# Mapping an antibody interface on UPF0235 protein C4545_03515

Target, UPF0235 protein C4545_03515 from Anaerolineaceae: MNELHIEIKVIPNASKTELIGFMENDVLKIKVKGVPEKGKANQELIRYLEEIFNVKRGAVRIIAGETSRLKHICITGKEKSDLQKLVDRR

Starting antibody Fv, heavy chain then light chain: VH: QVQLQQSGPELVKPGASVKISCKASGYTSTDYYINWVKQRPGQGLEWIGRIDLENGNTNYSEKFKGKATLTADKSSSTAYMHLSSLTSVDSAVYFCARSITDDDPITLFRYWGQGTSVTVSS VL: DILLTQSPAILSVSPGERVSLSCRASQSVKVYLHWYQQRTNGSPRPLIKYAKYPQSGIPSRFSGSGSGTDFTLNINSVESEDIADYFCQQSDQIPTTFGAGTKLELK

A model of the two together, with the target as the first chain:
Amino acid sequence: MNELHIEIKVIPNASKTELIGFMENDVLKIKVKGVPEKGKANQELIRYLEEIFNVKRGAVRIIAGETSRLKHICITGKEKSDLQKLVDRR
Amino acid sequence: QVQLQQSGPELVKPGASVKISCKASGYTSTDYYINWVKQRPGQGLEWIGRIDLENGNTNYSEKFKGKATLTADKSSSTAYMHLSSLTSVDSAVYFCARSITDDDPITLFRYWGQGTSVTVSS
Amino acid sequence: DILLTQSPAILSVSPGERVSLSCRASQSVKVYLHWYQQRTNGSPRPLIKYAKYPQSGIPSRFSGSGSGTDFTLNINSVESEDIADYFCQQSDQIPTTFGAGTKLELK
């Protein structure tokens, strides 16, 4: 099964979660909405990535940067061409 | 395509100063540091410090405080490193390298300049 | 500062051999360990990020493993173009630090 590896630059405590740009075509810049529960910002990011990549729950994993605003993400069932589609739609 | 173009080689006398430039092209740079790295033969790589191209904020390795001064010109996307009071131990190749800005540990240096040789000779 | 110790310092091999290059950190750097290739008179080129993830465009013969303090770069079948110095870098703590390198050369 293919795995897509990307990096996410997170801007925390936004009013809503949204992809706002790309860095180097393989680094996504994402605002993440503020959440009331401690430690739940990563869950919101994962939920959003599942949505925009149209993958099942559990397909998105944080590989590095769990407590960092720059995160390395693995997405099961996706490949580089799927990321390029997001870049091209900008 | 991202490119980091450094200024040319420098041959200088002890006690002099030098200013090396690193021009970034092929991207909009609001989320990047330019890092500076020293390489002497047989000594490996030493991180000197970094500068945020957007706001000019710097961090320095303690070893290089007082030796190196980092500045940037946002309008030309150019970072500069000034090295003062040069001695023979400052003879090295100096690289600039780009990383993503973050509050956390430094990330991978994905793009590197071609290097600038500085030779300090009496 | 975190010390990275690379071994061996020099590794002589024939084309086609599998090689393993070691990088050991003086304290845990978790997965924040990266590998670079530097050819003679060249700039460092990133190969592997976060211990085991190849950069785009890197030949598949390169792989990395490890976490914490012990890390390995593998080259499955060495080619003549792989003759270079190889450096590890930790990015877990400021100042970021590099190993002294392993020089890979042909017999």

Residues are numbered sequentially along each chain as shown, not by an antibody scheme. All the structures here, and every effect on binding, were computed by a prediction model; none was measured at the bench.

## The site and the starting contacts

The antibody sat across target strands carrying both charges and a greasy strip. Heavy Asp31 formed salt bridges with target Lys9 and Lys29. Heavy Arg98 and Arg110 faced target Glu24, with Arg110 also reaching target Glu7 and Asp26. Between these charges, heavy Ile100 lay against target Met23, Val27 and Leu70, while heavy Asp103 paired with target Arg69. On the light side, Lys49 and Tyr50 met target Glu7, and Tyr53 covered target His5, Ile63 and His72.

Each mutant below was built on the template, the best design so far. A mutant replaced the template only if it was predicted to bind better; otherwise all its changes were dropped.

## Light-chain framework, CDR-L1 and CDR-L2

Applied to the template, heavy D104A, light K49H and light S56F were together predicted to be about binding-neutral, so the template stayed. Light Lys49 had paired with target Glu7 and rested on target His72; His49 kept contact with both, without the salt bridge. Ala104 nearly lost target Ser68, and Phe56 gave up a hydrogen bond to target Lys80. Light Tyr32 and Tyr50 gained packing on target Ala64 and Glu7, which may have offset the losses.

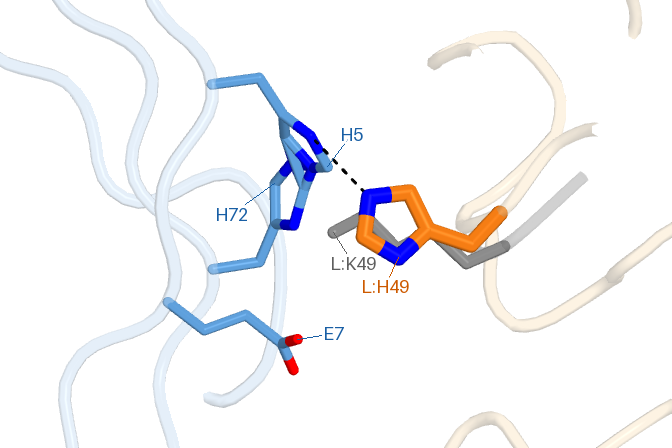
Close-up of light K49H near target Glu7, His5 and His72, with the old side chain gray, the new one orange and the target's residues blue. Each close-up shows one of several predicted models, with close polar atoms joined by dashes; the discussion ignores those that don't recur across predictions.

With heavy Y32R, heavy D103K, light Y32I and light K49R, the overall complex was predicted to be far more loosely bound. In the template, heavy Tyr32 touched target Met23 and Glu24, heavy Asp103 paired with target Arg69, light Tyr32 hydrogen-bonded to the backbone of target Gly65, and light Lys49 held target Glu7. The mutant had no reliable placement, so its new contacts could not be read. D103K probably hurt by setting a positive charge against target Arg69, though the four changes were not separated.

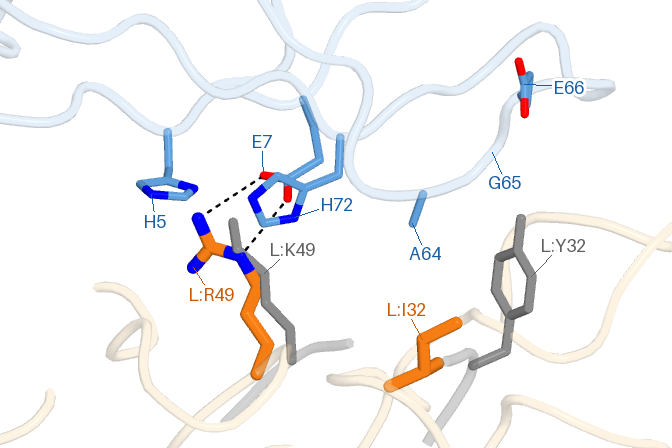
Close-up of light K49R and light Y32I near target Glu7, Ala64, Gly65 and His72.

Within the binder, the heavy D102N, heavy F109M and light Y53I changes were predicted to increase its affinity for the target. All three were carried into the template. Light Tyr53 had covered target His5, Ile63 and His72; Ile53 kept the two histidines. Heavy Asn102 stayed at the fringe of target Ser68 and Leu70, as Asp102 had, and heavy residue 109 had no steady contact before or after. Light Tyr32 gained packing on target Ala64, while light Lys49 lost its packing on target His72. These contacts do not account for the gain.

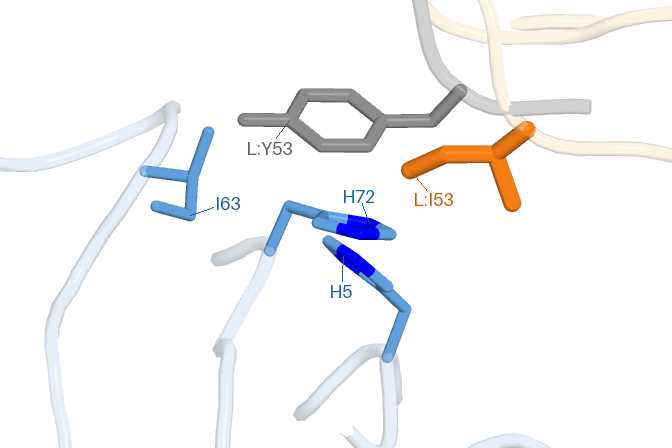
Close-up of light Y53I near target His5, Ile63 and His72.

## CDR-H1 and CDR-H3 over the charged strands

Applied to the new template, heavy D31L, heavy R110Y and light I53T were predicted to disfavor binding. Leu31 still lay against target Lys9 and Met23 but lost the salt bridges to Lys9 and Lys29. Tyr110 replaced Arg110's salt bridges to target Glu24 and Asp26 with a hydrogen bond to Glu7 and packing on Asn25 and Val27. Light Thr53 kept target His72, gaining a hydrogen bond there, but let go of His5. Heavy Tyr32 also gained a hydrogen bond to target Glu24. The lost charge pairs probably outweighed these gains.

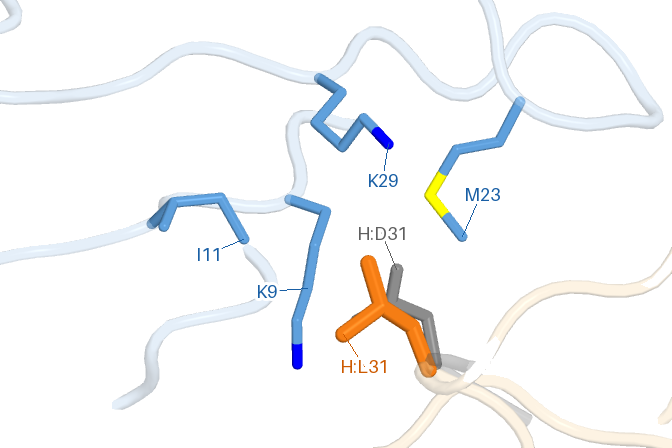
Close-up of heavy D31L near target Lys9, Met23 and Lys29.

With heavy T101R, heavy T107Y and heavy Y111F, the overall complex was predicted to be more loosely bound. Residue 101 kept its backbone hydrogen bond to target Lys9, but Arg101 lost the one made by the Thr side chain. Tyr107 still packed on target Leu70, and Phe111 on target Glu24. The likeliest problem was a positive Arg101 beside the positive Lys9.

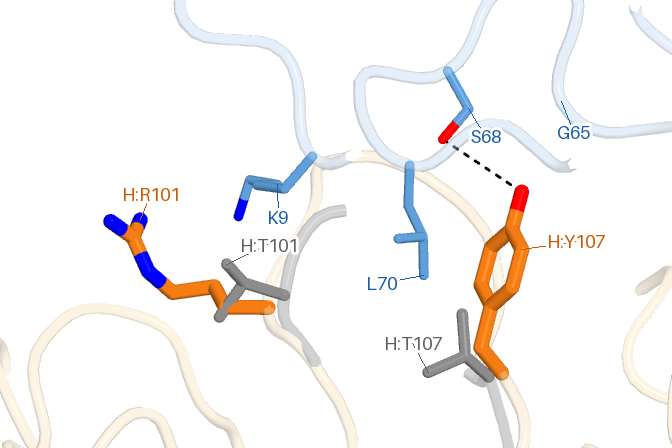
Close-up of heavy T101R and heavy T107Y near target Lys9, Ser68 and Leu70.

Within the binder, the heavy D31L, heavy Y32F and heavy I100L changes were predicted to decrease its affinity for the target greatly. Asp31 had bridged target Lys9 and Lys29, Tyr32 had packed on target Met23 and Glu24, and Ile100 had filled the space among target Met23, Glu24, Val27 and Leu70. The model gave no dependable pose for the replacements. Leu31 cannot pair with the lysines, which may have contributed, but the changes came together.

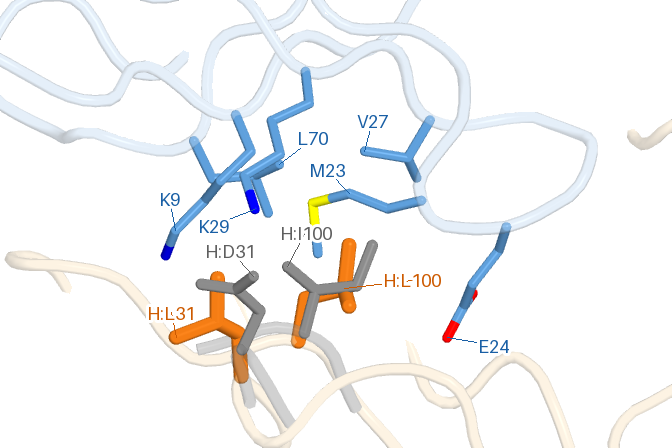
Close-up of heavy I100L and heavy D31L near target Lys9, Met23, Val27, Lys29 and Leu70.

## CDR-L2 and the heavy-chain loops

Applied to the template, heavy D103H, light Y50E and light S56R were predicted to disfavor binding strongly. Light Tyr50 had hydrogen-bonded to target Glu7 and packed on it, Ala64 and His72. Heavy Asp103 had a salt bridge to target Arg69 and a side-chain hydrogen bond to its backbone; light Ser56 only grazed target Asp26. No trustworthy new arrangement emerged. Glu50 would bring a negative charge to the negative Glu7, a probable source of repulsion.

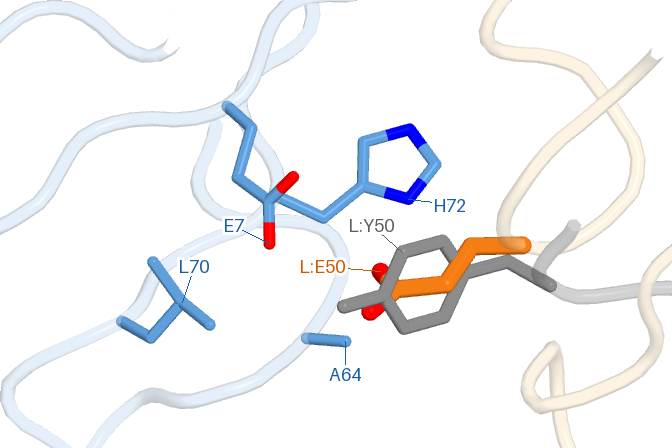
Close-up of light Y50E near target Glu7, Ala64 and His72.

With heavy D31N, heavy Y32W and heavy I100K, the overall complex was predicted to be far more loosely bound. The template's Asp31 bridged target Lys9 and Lys29, Tyr32 lay on target Met23 and Glu24, and Ile100 covered target Met23, Glu24, Val27 and Leu70. The mutant's own placement was too uncertain to show what replaced those contacts. A charged Lys100 was probably a poor match for the largely hydrophobic patch, although the other two changes may share the blame.

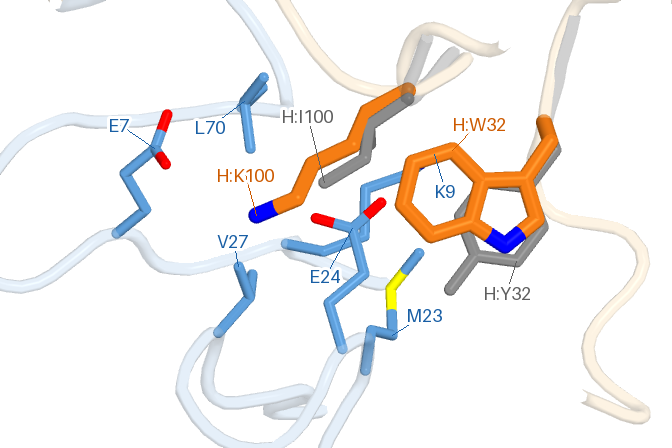
Close-up of heavy I100K and heavy Y32W, laid onto the earlier design's pose, near target Met23, Glu24, Val27 and Leu70.

Within the binder, the heavy T30P, heavy D31E, heavy R98Y and heavy D103Y changes were predicted to decrease its affinity for the target. Glu31 held both salt bridges, to target Lys9 and Lys29, but dropped Met23. Tyr98 lost Arg98's salt bridge to target Glu24, and Tyr103 kept only packing on target Arg69. Pro30 lost a marginal touch on target Lys29. Heavy Tyr32 came off target Met23 and Glu24, while heavy Arg110 stopped packing on Glu24 and gained a salt bridge to Glu7. Losing charge at 98 and 103 probably mattered.

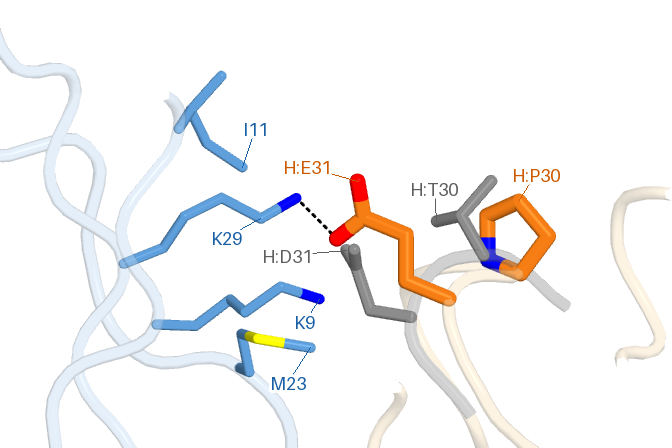
Close-up of heavy D31E and heavy T30P near target Lys9, Met23 and Lys29.

Applied to the template, heavy Y32F, heavy R110Q, light V31W and light I53F were predicted to disfavor binding. Phe32 kept target Met23 but not Glu24. Gln110 packed on target Asn25, giving up Arg110's contacts with Glu24 and Asp26. Light Trp31 reached target Ile63, Phe53 still covered target His5 and His72, and light Ser56 gained a hydrogen bond to target Asp26. Uncharged Gln110 could not replace the salt bridges, a likely cause of the loss.

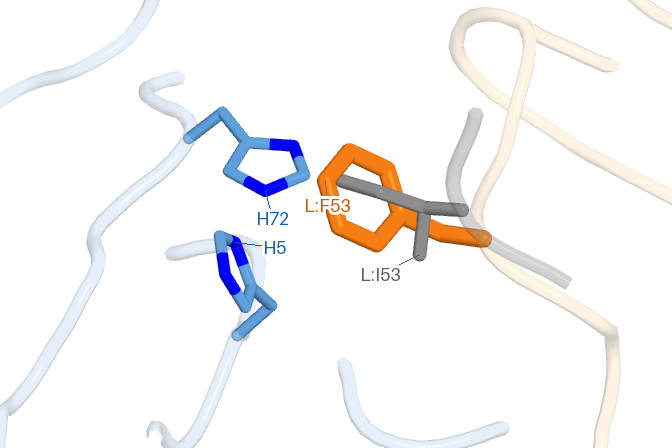
Close-up of light I53F near target His5 and His72.

## The acidic strand and the Gly65–Arg69 loop

With heavy Y32T, heavy R98V, heavy D103N and heavy R110L, the overall complex was predicted to be far more loosely bound. Thr32 and Val98 had no steady target contact, and Leu110 touched only target Asn25. Asn103 kept its hydrogen bond to the backbone of target Arg69 and its packing there, but not the salt bridge. Heavy Tyr111 also came away from target Glu24. Removing two arginines from this acidic stretch was probably costly.

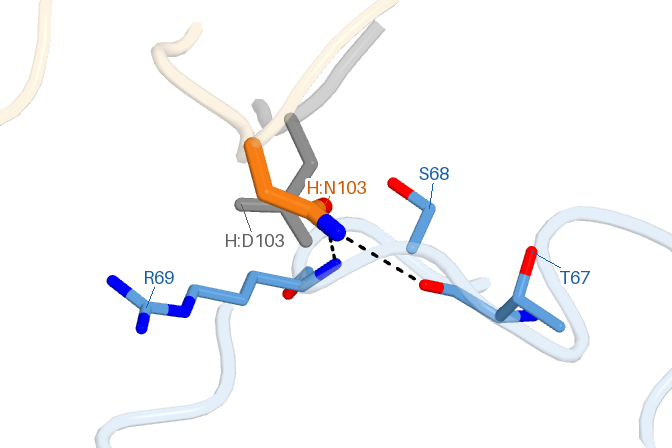
Close-up of heavy D103N near target Thr67, Ser68 and Arg69.

Within the binder, the heavy D31N, light Y32H and light Y50F changes were predicted to decrease its affinity for the target greatly. Asn31 still packed on target Met23 but lost the salt bridges to Lys9 and Lys29. Light His32 was left at the margin of target Ala64 and Gly65, where Tyr32 had packed and hydrogen-bonded. Phe50 still covered target Ala64 and His72 but lost Glu7. The shared loss of polar and charged pairing is a plausible cause.

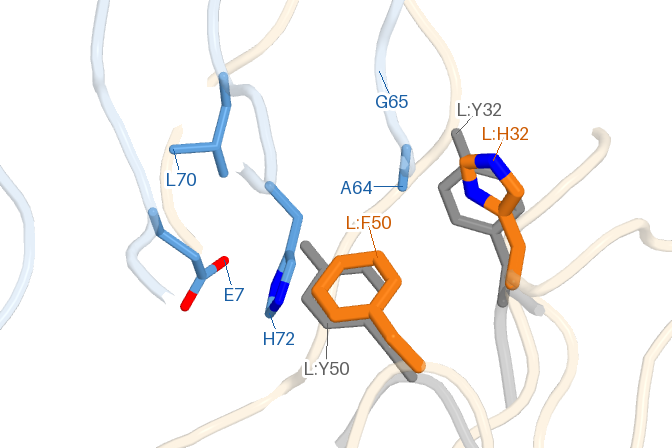
Close-up of light Y50F and light Y32H near target Glu7, Ala64, Gly65 and His72.

Applied to the template, heavy Y32M, heavy N102W, heavy T107A and light I53L were predicted to disfavor binding strongly. Tyr32 had rested on target Met23 and Glu24, Asn102 had brushed target Ser68 and Leu70, Thr107 had packed on Leu70, and light Ile53 had covered target His5 and His72. The new pose was too uncertain to interpret. Trp102 is much larger than Asn and may have been hard to accommodate, but no single change was isolated.

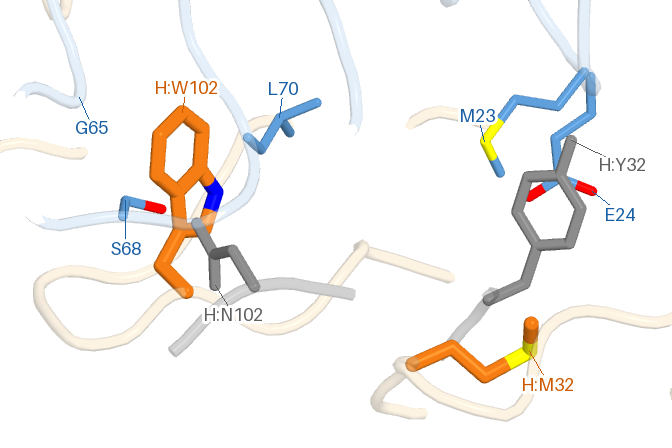
Close-up of heavy N102W and heavy Y32M near target Met23, Glu24, Ser68 and Leu70.

With heavy Y32W, heavy T107Y, light Y32N and light K49H, the overall complex was predicted to be far more loosely bound. Heavy Trp32 kept target Met23 and Glu24. Heavy Tyr107 lost target Leu70, light Asn32 lost Ala64 and Gly65, and light His49 lost Glu7. Heavy Arg110 switched its salt bridges from target Glu24 and Asp26 to Glu7. Light Asn32, smaller and without an aromatic ring, probably offered too little surface to pack.

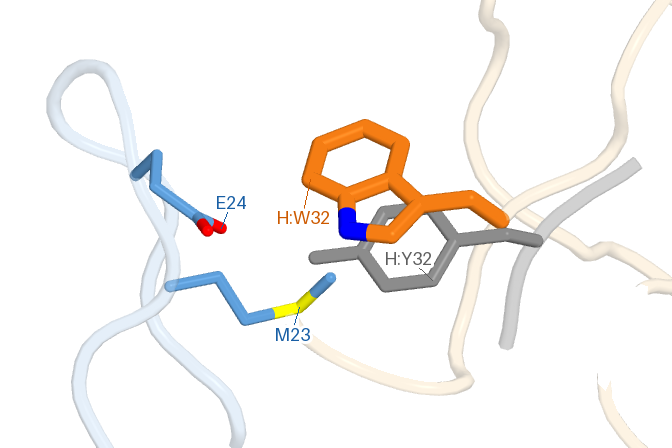
Close-up of heavy Y32W near target Met23 and Glu24.

## CDR-H3 beside Lys9 and Leu70

Within the binder, the heavy R98H, heavy T101W, heavy N102Y and light K49Y changes were predicted to decrease its affinity for the target greatly. Arg98 had bridged target Glu24, Thr101 had made backbone and side-chain hydrogen bonds to target Lys9, Asn102 had skimmed target Ser68 and Leu70, and light Lys49 had paired with target Glu7. None of the replacements could be placed with confidence. Bulky aromatics at neighboring positions 101 and 102 may have crowded the loop.

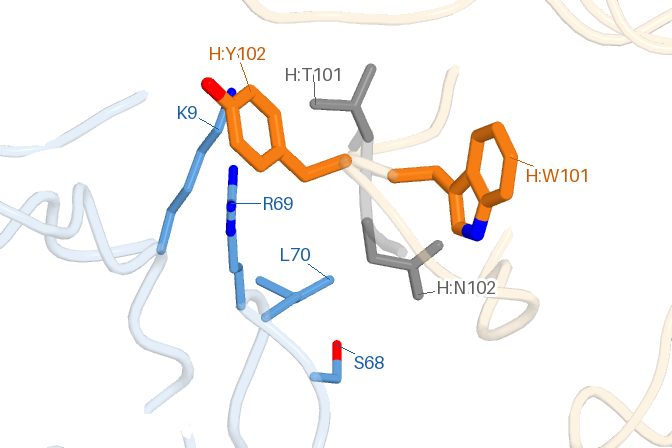
Close-up of heavy N102Y and heavy T101W near target Lys9, Ser68, Arg69 and Leu70.

Applied to the template, heavy T101Y, heavy N102W and light Y50T were predicted to disfavor binding strongly. At stake were Thr101's hydrogen bonds to target Lys9, Asn102's light touch on Ser68 and Leu70, and light Tyr50's contacts with Glu7, Ala64 and His72. The predicted pose was again unreliable. Light Thr50 is much smaller than Tyr and probably covered less of the target, though the heavy-chain changes cannot be excluded.

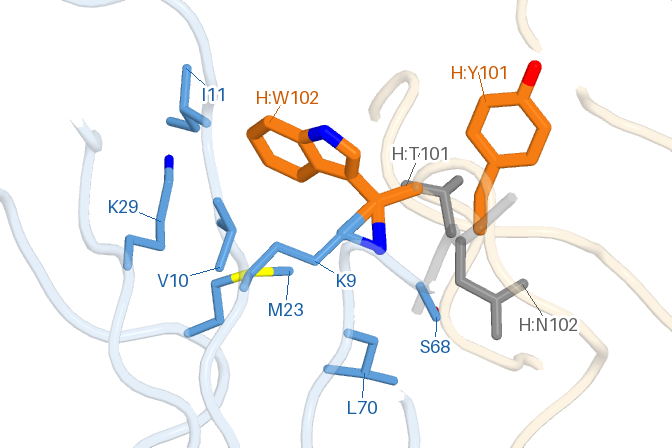
Close-up of heavy N102W and heavy T101Y near target Lys9, Ser68 and Leu70.

With heavy D31G, heavy Y32F, heavy I100F and heavy T107V, the overall complex was predicted to be far more loosely bound. Phe100 still covered target Met23, Val27 and Leu70, but Gly31 hardly reached Lys9, and Phe32 and Val107 had no steady contact. Heavy Thr101 lost its side-chain hydrogen bond to Lys9. Heavy Arg110 exchanged target Glu24 for a salt bridge to Glu7, on which light Lys49 now packed. Gly31 has no side chain to pair with the lysines, a probable weakness.

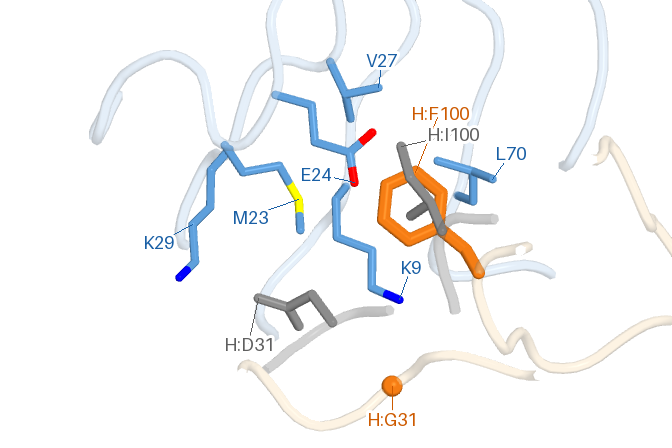
Close-up of heavy I100F and heavy D31G near target Lys9, Met23, Val27, Lys29 and Leu70.

Within the binder, the heavy D31E, heavy T101P, heavy P105T and light Q55L changes were predicted to increase its affinity for the target. All four entered the template. Glu31 kept the salt bridge to target Lys29 but not Lys9 or Met23. Pro101 kept the backbone hydrogen bond to Lys9 without the side-chain one. Heavy 105 and light 55 had no steady contact before or after. Heavy Asn102 now packed on target Leu70, and light Lys49 gained a salt bridge to Asp26, while heavy Asp103 and Arg110 lost theirs. The mixed contacts leave the gain unexplained.

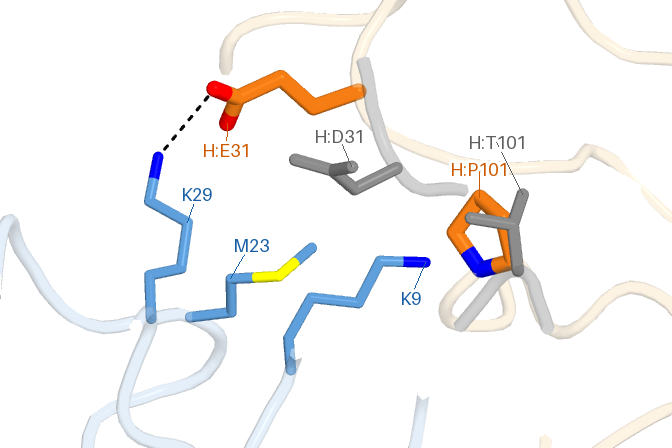
Close-up of heavy D31E and heavy T101P near target Lys9, Met23 and Lys29.

## The complete interface

That last mutant was the overall best, predicted to bind far better than the start, with moderate confidence in its interface. It combined heavy E31, P101, N102, T105 and M109 with light I53 and L55.

Final antibody Fv, heavy chain then light chain: VH: QVQLQQSGPELVKPGASVKISCKASGYTSTEYYINWVKQRPGQGLEWIGRIDLENGNTNYSEKFKGKATLTADKSSSTAYMHLSSLTSVDSAVYFCARSIPNDDTITLMRYWGQGTSVTVSS VL: DILLTQSPAILSVSPGERVSLSCRASQSVKVYLHWYQQRTNGSPRPLIKYAKIPLSGIPSRFSGSGSGTDFTLNINSVESEDIADYFCQQSDQIPTTFGAGTKLELK

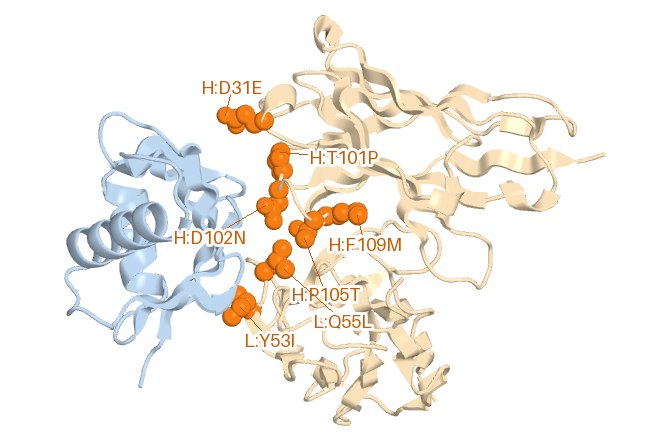
The whole final complex, with the target pale blue, the binder pale orange and the side chains that differ from the start shown as orange spheres.

## What this target wants from a binder

The predictions favor an acidic side chain at heavy 31, facing target Lys29 and sometimes Lys9; Leu, Asn and Gly appeared only in weaker mutants. They favor arginine at heavy 98 and 110 near target Glu24, though Arg110 kept only packing there in the final design. Between these charges, heavy Ile100 suits the patch of Met23, Val27 and Leu70. Phe100 kept most of that contact in a failing group, so its own effect is unclear.

At heavy 101, the backbone hydrogen bond to target Lys9 persisted without the threonine side chain. Small Asn102 fits beside Ser68 and Leu70, whereas Trp or Tyr there came only with large predicted losses. On the light chain, the predictions favor Tyr32 at Ala64 and Gly65, Tyr50 at Glu7, and Ile53 at His5. Lys49 suits Glu7 and Asp26, though His49 was tolerated once.

The things to avoid are positive charge beside Lys9 or Arg69, negative charge beside Glu7, and charge against the hydrophobic patch. Because changes were always made in groups, these remain preferences to test singly, not proven rules.